Designing a minibinder against a DUF2383 domain-containing protein

The target is a DUF2383 domain-containing protein from Verrucomicrobiales.

Target sequence: MEIPFDPAAPMYHTAHIHDRCICICNRLLRGELSAVETYTQVIDKYTHSDADEILRQIRKDHSRSANLLSANVRDMSGEPEKNSGAWGLVATVAQGAANLFGPRSAIESLLKGEEADRDDYENALLDENVGPECKELIREDLLPAVLHHVSTLQELVIRNEHES

Starting binder sequence: MSEEELQKILNGVFAKFFEILKILTLVNDEIEFLEGEKKEEFKKRKKEIYDLVARYIDEFMEAKEDADPYELYDKFEEVIKELKELKKEI

Structure prediction before any mutation:
């Protein structure tokens, strides 16, 4: 990969990668903030469901992941994102799926979101702009949580098929 | 249409929606490293696409029983093409 052209600025090269890493980590943080919002909306629709406790635990996992990413951004001297940005539409879609098509559709929308989150973390592990400390956080904490969420939601979809 | 078939097309719609969000966030990140008139031009174009997606979602929800997930899928595919072109221009 070509290094940006500025031979007099080793700090410029390091600063460019550093800024990109902050940017990528903040993008991942916005996704986790959106997940917290989205699960909150879906949980409000399913307060009497057996799934309630499962969804609340997954929301806690996303809150923890958001906190870890926020701390990581601060460690890089970046400003952590505080809102979901464009990802805020996910909560709208999940709520709409629940209202129009019922609980299975809401769970399927959550599952698609977790799969997107998984893909984003996997891509970050391959991204040369993401520093080794950030990659370790993803590998050790963030991606394993998302993989568990995917598995849990897949099982929940199977259970809801029997409730028709 | 069976419930399984309906959920299959809805899952396709969800997948396209998340692809849109992924590209929008990558575009947003690229825009942050632009300056001047170019930055403002691309911010405006990105916002127009975001607003279009939000409107498509709202119209779909408001249509209730008349909501057409195949139509929404096609609209989202068109948005994806537009977003990929925008990203190339940056």
């Amino acid at each position: 990969m070509e290094i940006p052209f500025d031979p007099a600025a080793p700090m410029y090269h390091t600063a460019h990668i550093h800024d990109r890493c902050i940017c990528i980590c903040n993008r991942l943080l916005r996704g986790e903030l959106s997940a917290v919002e989205t699960y909150t909306q879906v949980i409000d629709k399913y307060t009497h469901s057996d799934a309630d406790e499962i969804l609340r635990q997954i929301r806690k996992d996303h809150s923890r992941s958001a906190n870890l990413l926020s701390a990581n951004v601060r460690d890089m001297s970046g400003e952590p994102e505080k809102n979901s940005g464009a990802w805020g539409l996910v909560a709208t879609v999940a709520q709409g799926a629940a209202n129009l098509f019922g609980p299975r559709s809401a769970i399927e929308s959550l599952l698609k979101g977790e799969e997107a989150d998984r893909d984003d973390y996997e891509n970050a592990l391959l991204d040369e702009n993401v520093g080794p400390e950030c990659k370790e956080l993803i590998r050790e904490d963030l991606l394993p949580a998302v993989l568990h969420h995917v598995s849990t939601l897949q099982e929940l979809v199977i259970r809801n098929e029997h409730e028709s | 249409m069976s419930e399984e078939e309906l959920q299959k097309i809805l899952n396709g719609v969800f997948a396209k929606f998340f692809e849109i969000l992924k590209i929008l966030t990558l575009v947003n990140d690229e825009i942050e490293f632009l300056e001047g008139e170019k930055k403002e031009e691309f911010k405006k174009r990105k916002k127009e696409i975001y607003d279009l997606v939000a409107r498509y979602i709202d119209e779909f929800m408001e249509a209730k029983e008349d909501a057409d997930p195949y139509e929404l899928y096609d609209k989202f595919e068109e948005v994806i093409k537009e977003l990929k072109e925008l990203k190339k221009e940056i």

All structures and binding outcomes here are computed rather than measured, and they may be mistaken.

Problem: Does Leu26Ile, in the binder's first helix, disrupt association with the target?

Solution: No, association is predicted to improve. Leucine rests against the target's Arg27, whereas isoleucine, which branches closer to the backbone, only grazes it. That lighter contact does not explain the gain. The swap is carried forward, and this variant becomes the working design.

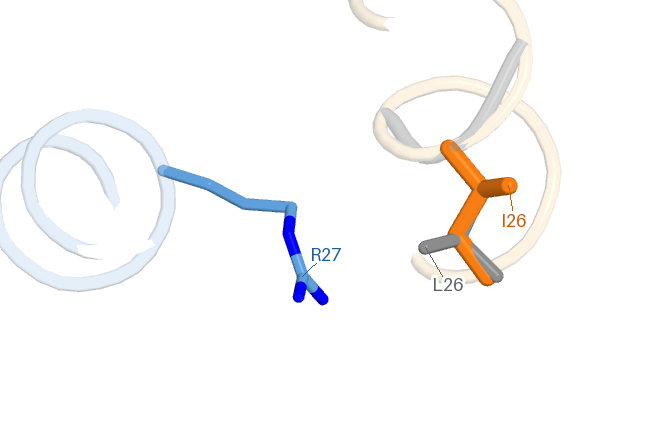
Leu26Ile beside Arg27, with the binder's old side chain in gray, its new one in orange and the target residue in blue. Throughout, dashed lines are the polar contacts of just the one model drawn; some don't hold up in repeat predictions, and the text doesn't count them.

Problem: Is Ala15Val, in the first helix, tolerated without loss of affinity?

Solution: No, predicted affinity falls sharply. Alanine sits against the target's Lys112, and with valine the binder cannot be placed reliably on the target. The site may lack room for a branched side chain, or valine may suit the helix less well. Ala15 stays.

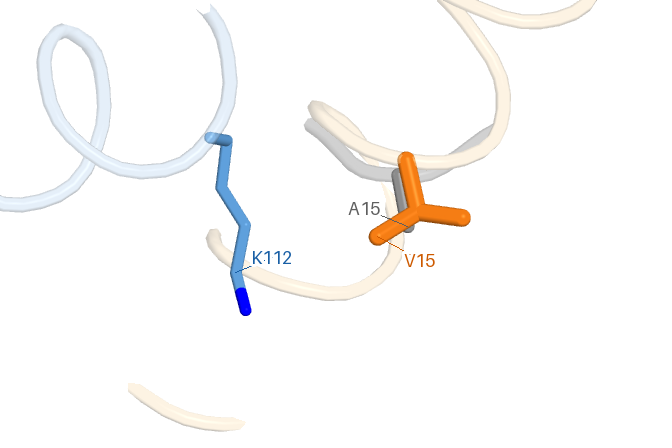
Ala15Val beside the target's Lys112.

Problem: Where does Phe14Tyr, in the first helix, land relative to the working design?

Solution: About on par in predicted binding. Both rings lie against the target's Val93, Ala97, Glu108, Ser109 and Lys112, and tyrosine adds a hydrogen bond to Ser105. That bond may only repay the cost of taking the hydroxyl out of water. Phe14 is kept.

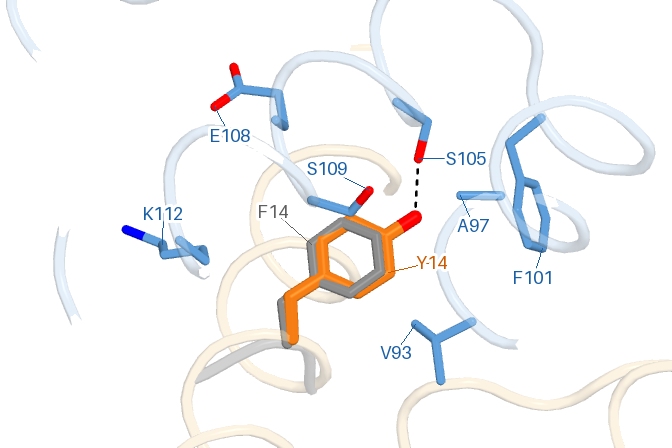
Phe14Tyr among the target's Val93, Ala97, Ser105, Glu108, Ser109 and Lys112.

Problem: If Phe33Tyr is made, late in the first helix, does binding suffer?

Solution: Yes, modelled binding suffers badly. Phenylalanine covers the target's Asp19, Arg20 and Cys23, while the tyrosine variant yields no dependable bound structure. Perhaps this site cannot accommodate the extra hydroxyl. Phe33 remains.

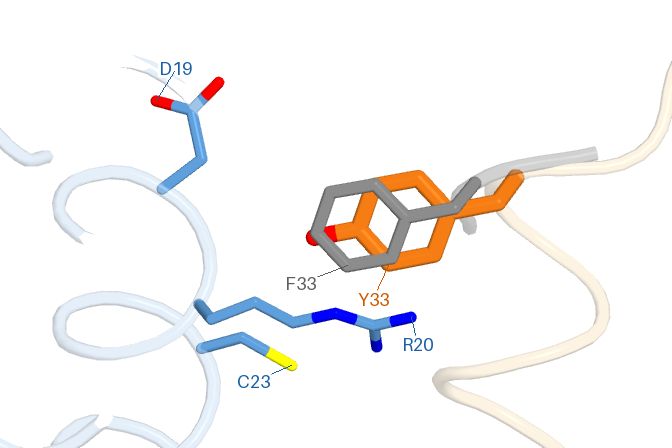
Phe33Tyr with the target's Asp19, Arg20 and Cys23.

Problem: Does Tyr50Arg, in the second helix, disrupt association with the target?

Solution: Yes, severely, according to the prediction. Arginine reaches the same target residues as tyrosine, Ala86 and Leu89, and the binder's Lys22 even gains a salt bridge to the target's Asp120. Ala86 and Leu89 are nonpolar, however, so they probably suit an aromatic ring better than a flexible, charged chain. The swap is dropped.

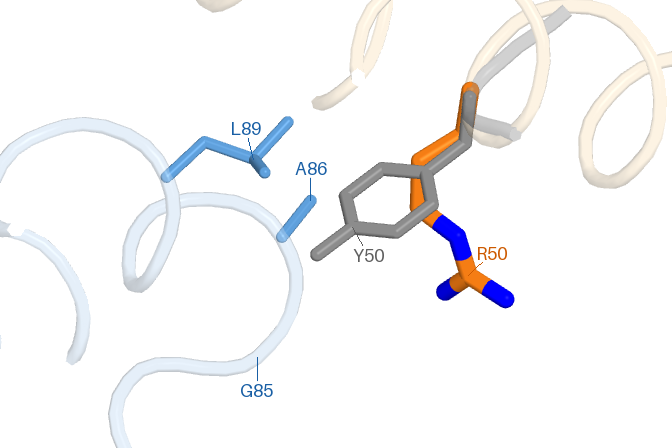
Tyr50Arg near the target's Gly85, Ala86 and Leu89.

Problem: Is Asn11Pro, in the first helix, tolerated without loss of affinity?

Solution: No, the computed loss is large. Asparagine hydrogen-bonds to the target's Glu108, whereas proline merely brushes Lys112. The binder's Gln7 also loses touch with the target's Ser105, and its Glu4 parts from both an attractive target partner, Arg104, and a repulsive one, Glu161. Proline cannot donate a backbone hydrogen bond, so it likely distorts this stretch of helix. Asn11 stays.

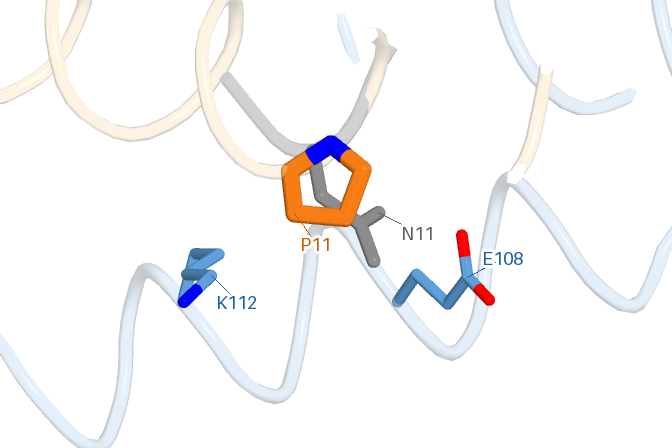
Asn11Pro with the target's Glu108 and Lys112.

Problem: Where does Phe18Gln, midway along the first helix, land relative to the working design?

Solution: Far below it in predicted binding. Phenylalanine nestles among the target's Trp87, Val90, Lys112, Gly113 and Ala116, and with glutamine the binder's placement becomes uncertain. A smaller, polar side chain presumably cannot replace the ring on this largely nonpolar surface. Phe18 is retained.

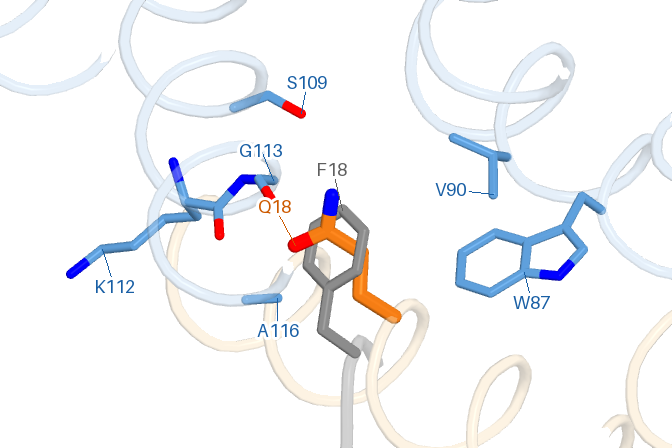
Phe18Gln among the target's Trp87, Val90, Lys112, Gly113 and Ala116.

Problem: If Gln7His is made, early in the first helix, does binding suffer?

Solution: No, binding is expected to improve. Histidine keeps glutamine's contacts with the target's Arg104, Ser105 and Glu108 and adds hydrogen bonds to the latter two. Its ring can both donate and accept such bonds, which plausibly suits this polar patch. Meanwhile, the binder's Asn11 gains contact with the target's Lys112, and its Glu4 loses the salt bridge to Arg104. His7 joins the working design.

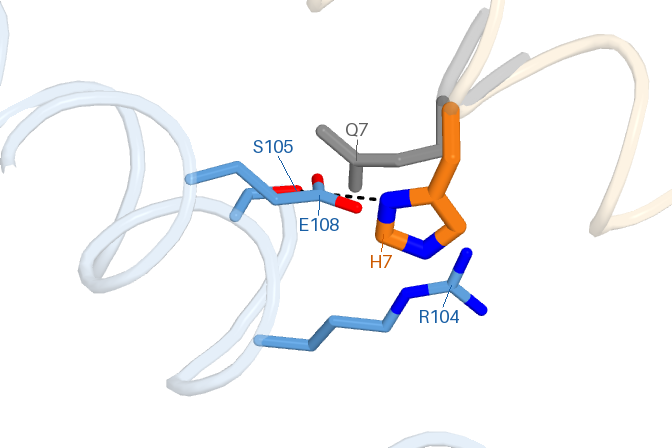
Gln7His with the target's Arg104, Ser105 and Glu108.

Problem: With His7 in the binder, does Phe14Tyr disrupt association?

Solution: No, predicted association is essentially unaffected. Tyrosine again preserves the ring's contacts and bonds to the target's Ser105. Elsewhere, the binder's Ala15 leaves the target's Lys112, and its Glu30 loses a salt bridge to the target's Arg20. The working design keeps Phe14.

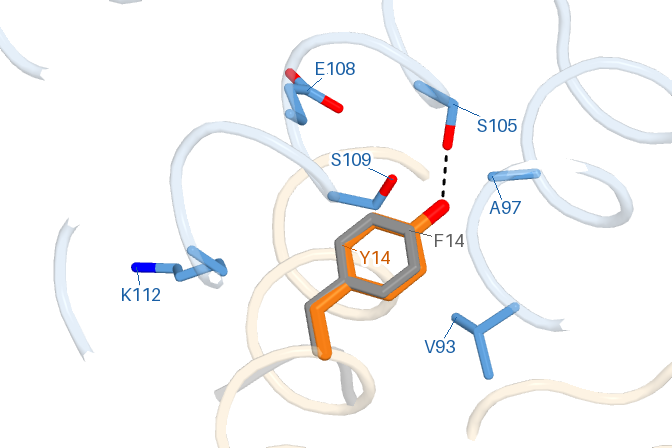
Phe14Tyr with the target's Val93, Ala97, Ser105, Glu108, Ser109 and Lys112.

Problem: Is Phe17Ile, in the first helix, tolerated without loss of affinity?

Solution: No, modelled affinity drops steeply. Phenylalanine lies across the target's Leu89, Val90 and Val93, while isoleucine makes no lasting contact, suggesting that a nonpolar side chain also needs reach here. Other contacts shift too: the binder's Ala15 and Met61 lose the target's Lys112 and Leu100, respectively. Gains such as a hydrogen bond from the binder's Thr25 to the target's Trp87 do not compensate. Phe17 stays.

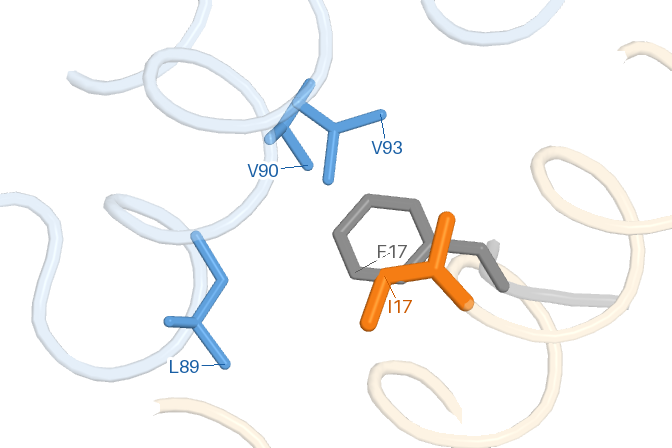
Phe17Ile beside the target's Leu89, Val90 and Val93.

Problem: Where does the Phe14Asp variant land relative to the working design?

Solution: The prediction puts it far below. The ring that spans the target's Val93, Ala97, Glu108, Ser109 and Lys112 is gone, and no trustworthy bound arrangement emerges. Since tyrosine is tolerated, losing aromatic bulk is a likely cause, perhaps compounded by a negative charge near Glu108. The swap is discarded.

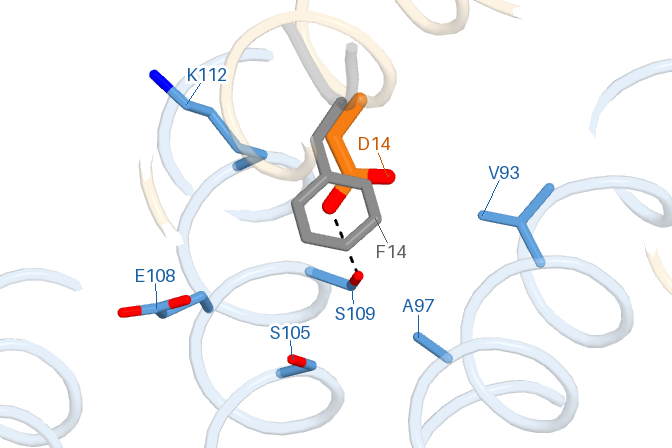
Phe14Asp among the target's Val93, Ala97, Glu108, Ser109 and Lys112.

Problem: If Glu30Val is made in the first helix, does binding suffer?

Solution: Yes, predicted binding is much weaker. Glutamate forms a salt bridge with the target's Arg20, whereas the short, uncharged valine finds no consistent partner. The binder's Phe33 also slips off the target's Cys23, so this end of the helix may be less securely seated. Glu30 remains.

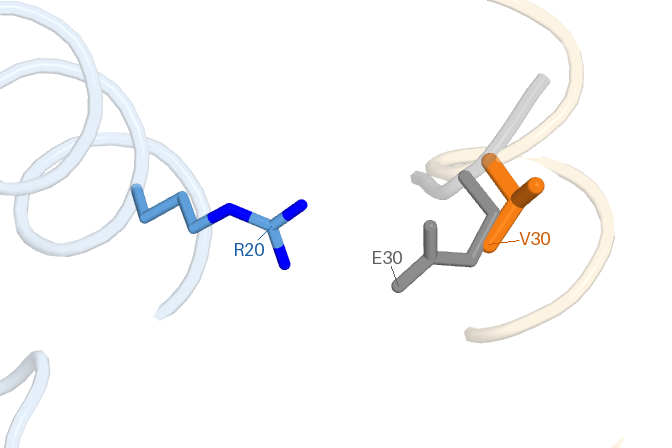
Glu30Val beside the target's Arg20.

Problem: Does Leu21Phe, in the first helix, disrupt association with the target?

Solution: Yes, computed association weakens. Leucine touches the target's Ala86 and Trp87, but phenylalanine keeps only Trp87, and the binder's Ala15 loses the target's Lys112. The larger, flatter side chain may fit poorly and nudge the helix. Leu21 is kept.

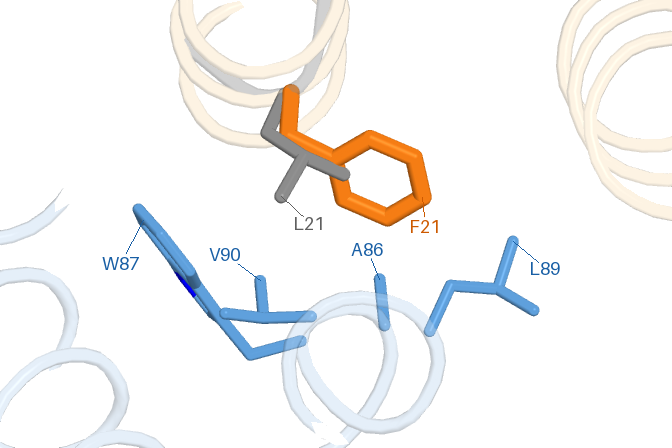
Leu21Phe with the target's Ala86, Trp87, Leu89 and Val90.

Problem: Is Lys22Gln, in the first helix, tolerated without loss of affinity?

Solution: Yes, and predicted affinity even improves. In the working design, lysine makes a salt bridge to the target's Asp120. Glutamine instead settles against the target's Trp87, Ala116 and Asp120, hydrogen-bonding to Asp120 and the backbone of Ala116. The close fit of a neutral amide seems to outweigh the lost charge pair, although the binder's Ala15 also loses the target's Lys112. Gln22 is carried forward.

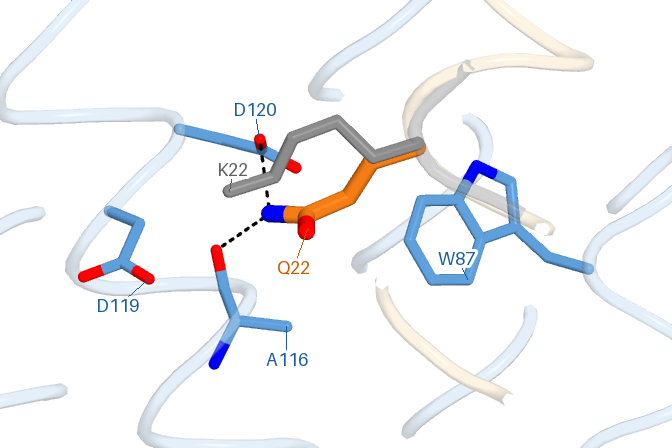
Lys22Gln with the target's Trp87, Ala116, Asp119 and Asp120.

Problem: With Gln22 in the binder, where does Phe14Tyr land relative to the working design?

Solution: Roughly level in predicted binding. The ring keeps its neighbours, and the added hydrogen bond to the target's Ser105 again brings no clear benefit. Phe14 stays.

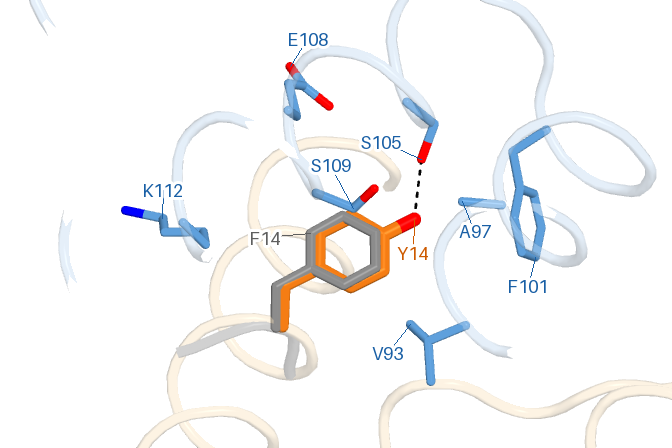
Phe14Tyr amid the target's Val93, Ala97, Ser105, Glu108, Ser109 and Lys112.

The best design overall combines Leu26Ile, Gln7His and Lys22Gln. It is predicted to bind far better than the starting design, and its interface is modelled with confidence.

Final binder sequence: MSEEELHKILNGVFAKFFEILQILTIVNDEIEFLEGEKKEEFKKRKKEIYDLVARYIDEFMEAKEDADPYELYDKFEEVIKELKELKKEI

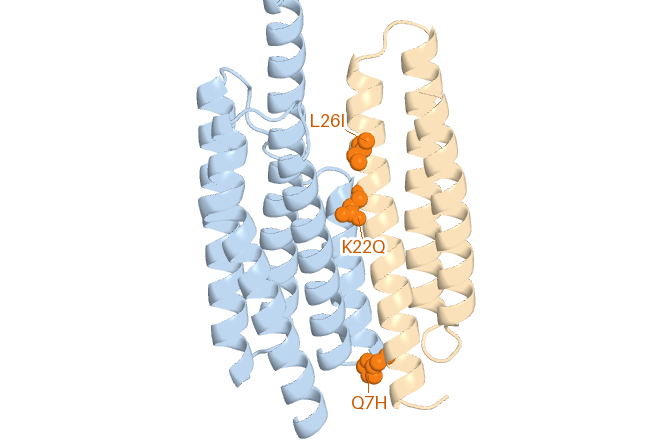
The whole final complex, with the target pale blue, the binder pale orange and the side chains changed from the start as orange spheres.

For this target, the predictions favor a long helix with aromatic rings at binder positions 14, 17 and 18, covering the target's Trp87, Leu89, Val90, Val93 and Ala97. Phenylalanine serves at each, and tyrosine does about as well at 14. Nearby, they prefer alanine to valine at 15 and leucine to phenylalanine at 21. From the second helix, Tyr50 covers the target's Ala86 and Leu89. The binder's Leu6, Leu10, Ile57, Phe60 and Met61 extend the nonpolar contact around the target's Val93, Leu100 and Phe101, though no trial tests them.

Around this core, the predictions favor side chains that combine close contact with hydrogen bonding: histidine at 7 for the target's Glu108, and glutamine at 22 for its Ala116 and Asp120. Farther along, the binder's untested Asp29 pairs with the target's Arg27 and Arg30, and the preferred residues are isoleucine at 26, glutamate at 30 and phenylalanine at 33, although the Glu30 salt bridge is absent from the final model.

The predictions argue against proline at 11, tyrosine at 33, valine at 30, and trading the rings at 14, 17, 18 or 50 for shorter or strongly polar side chains.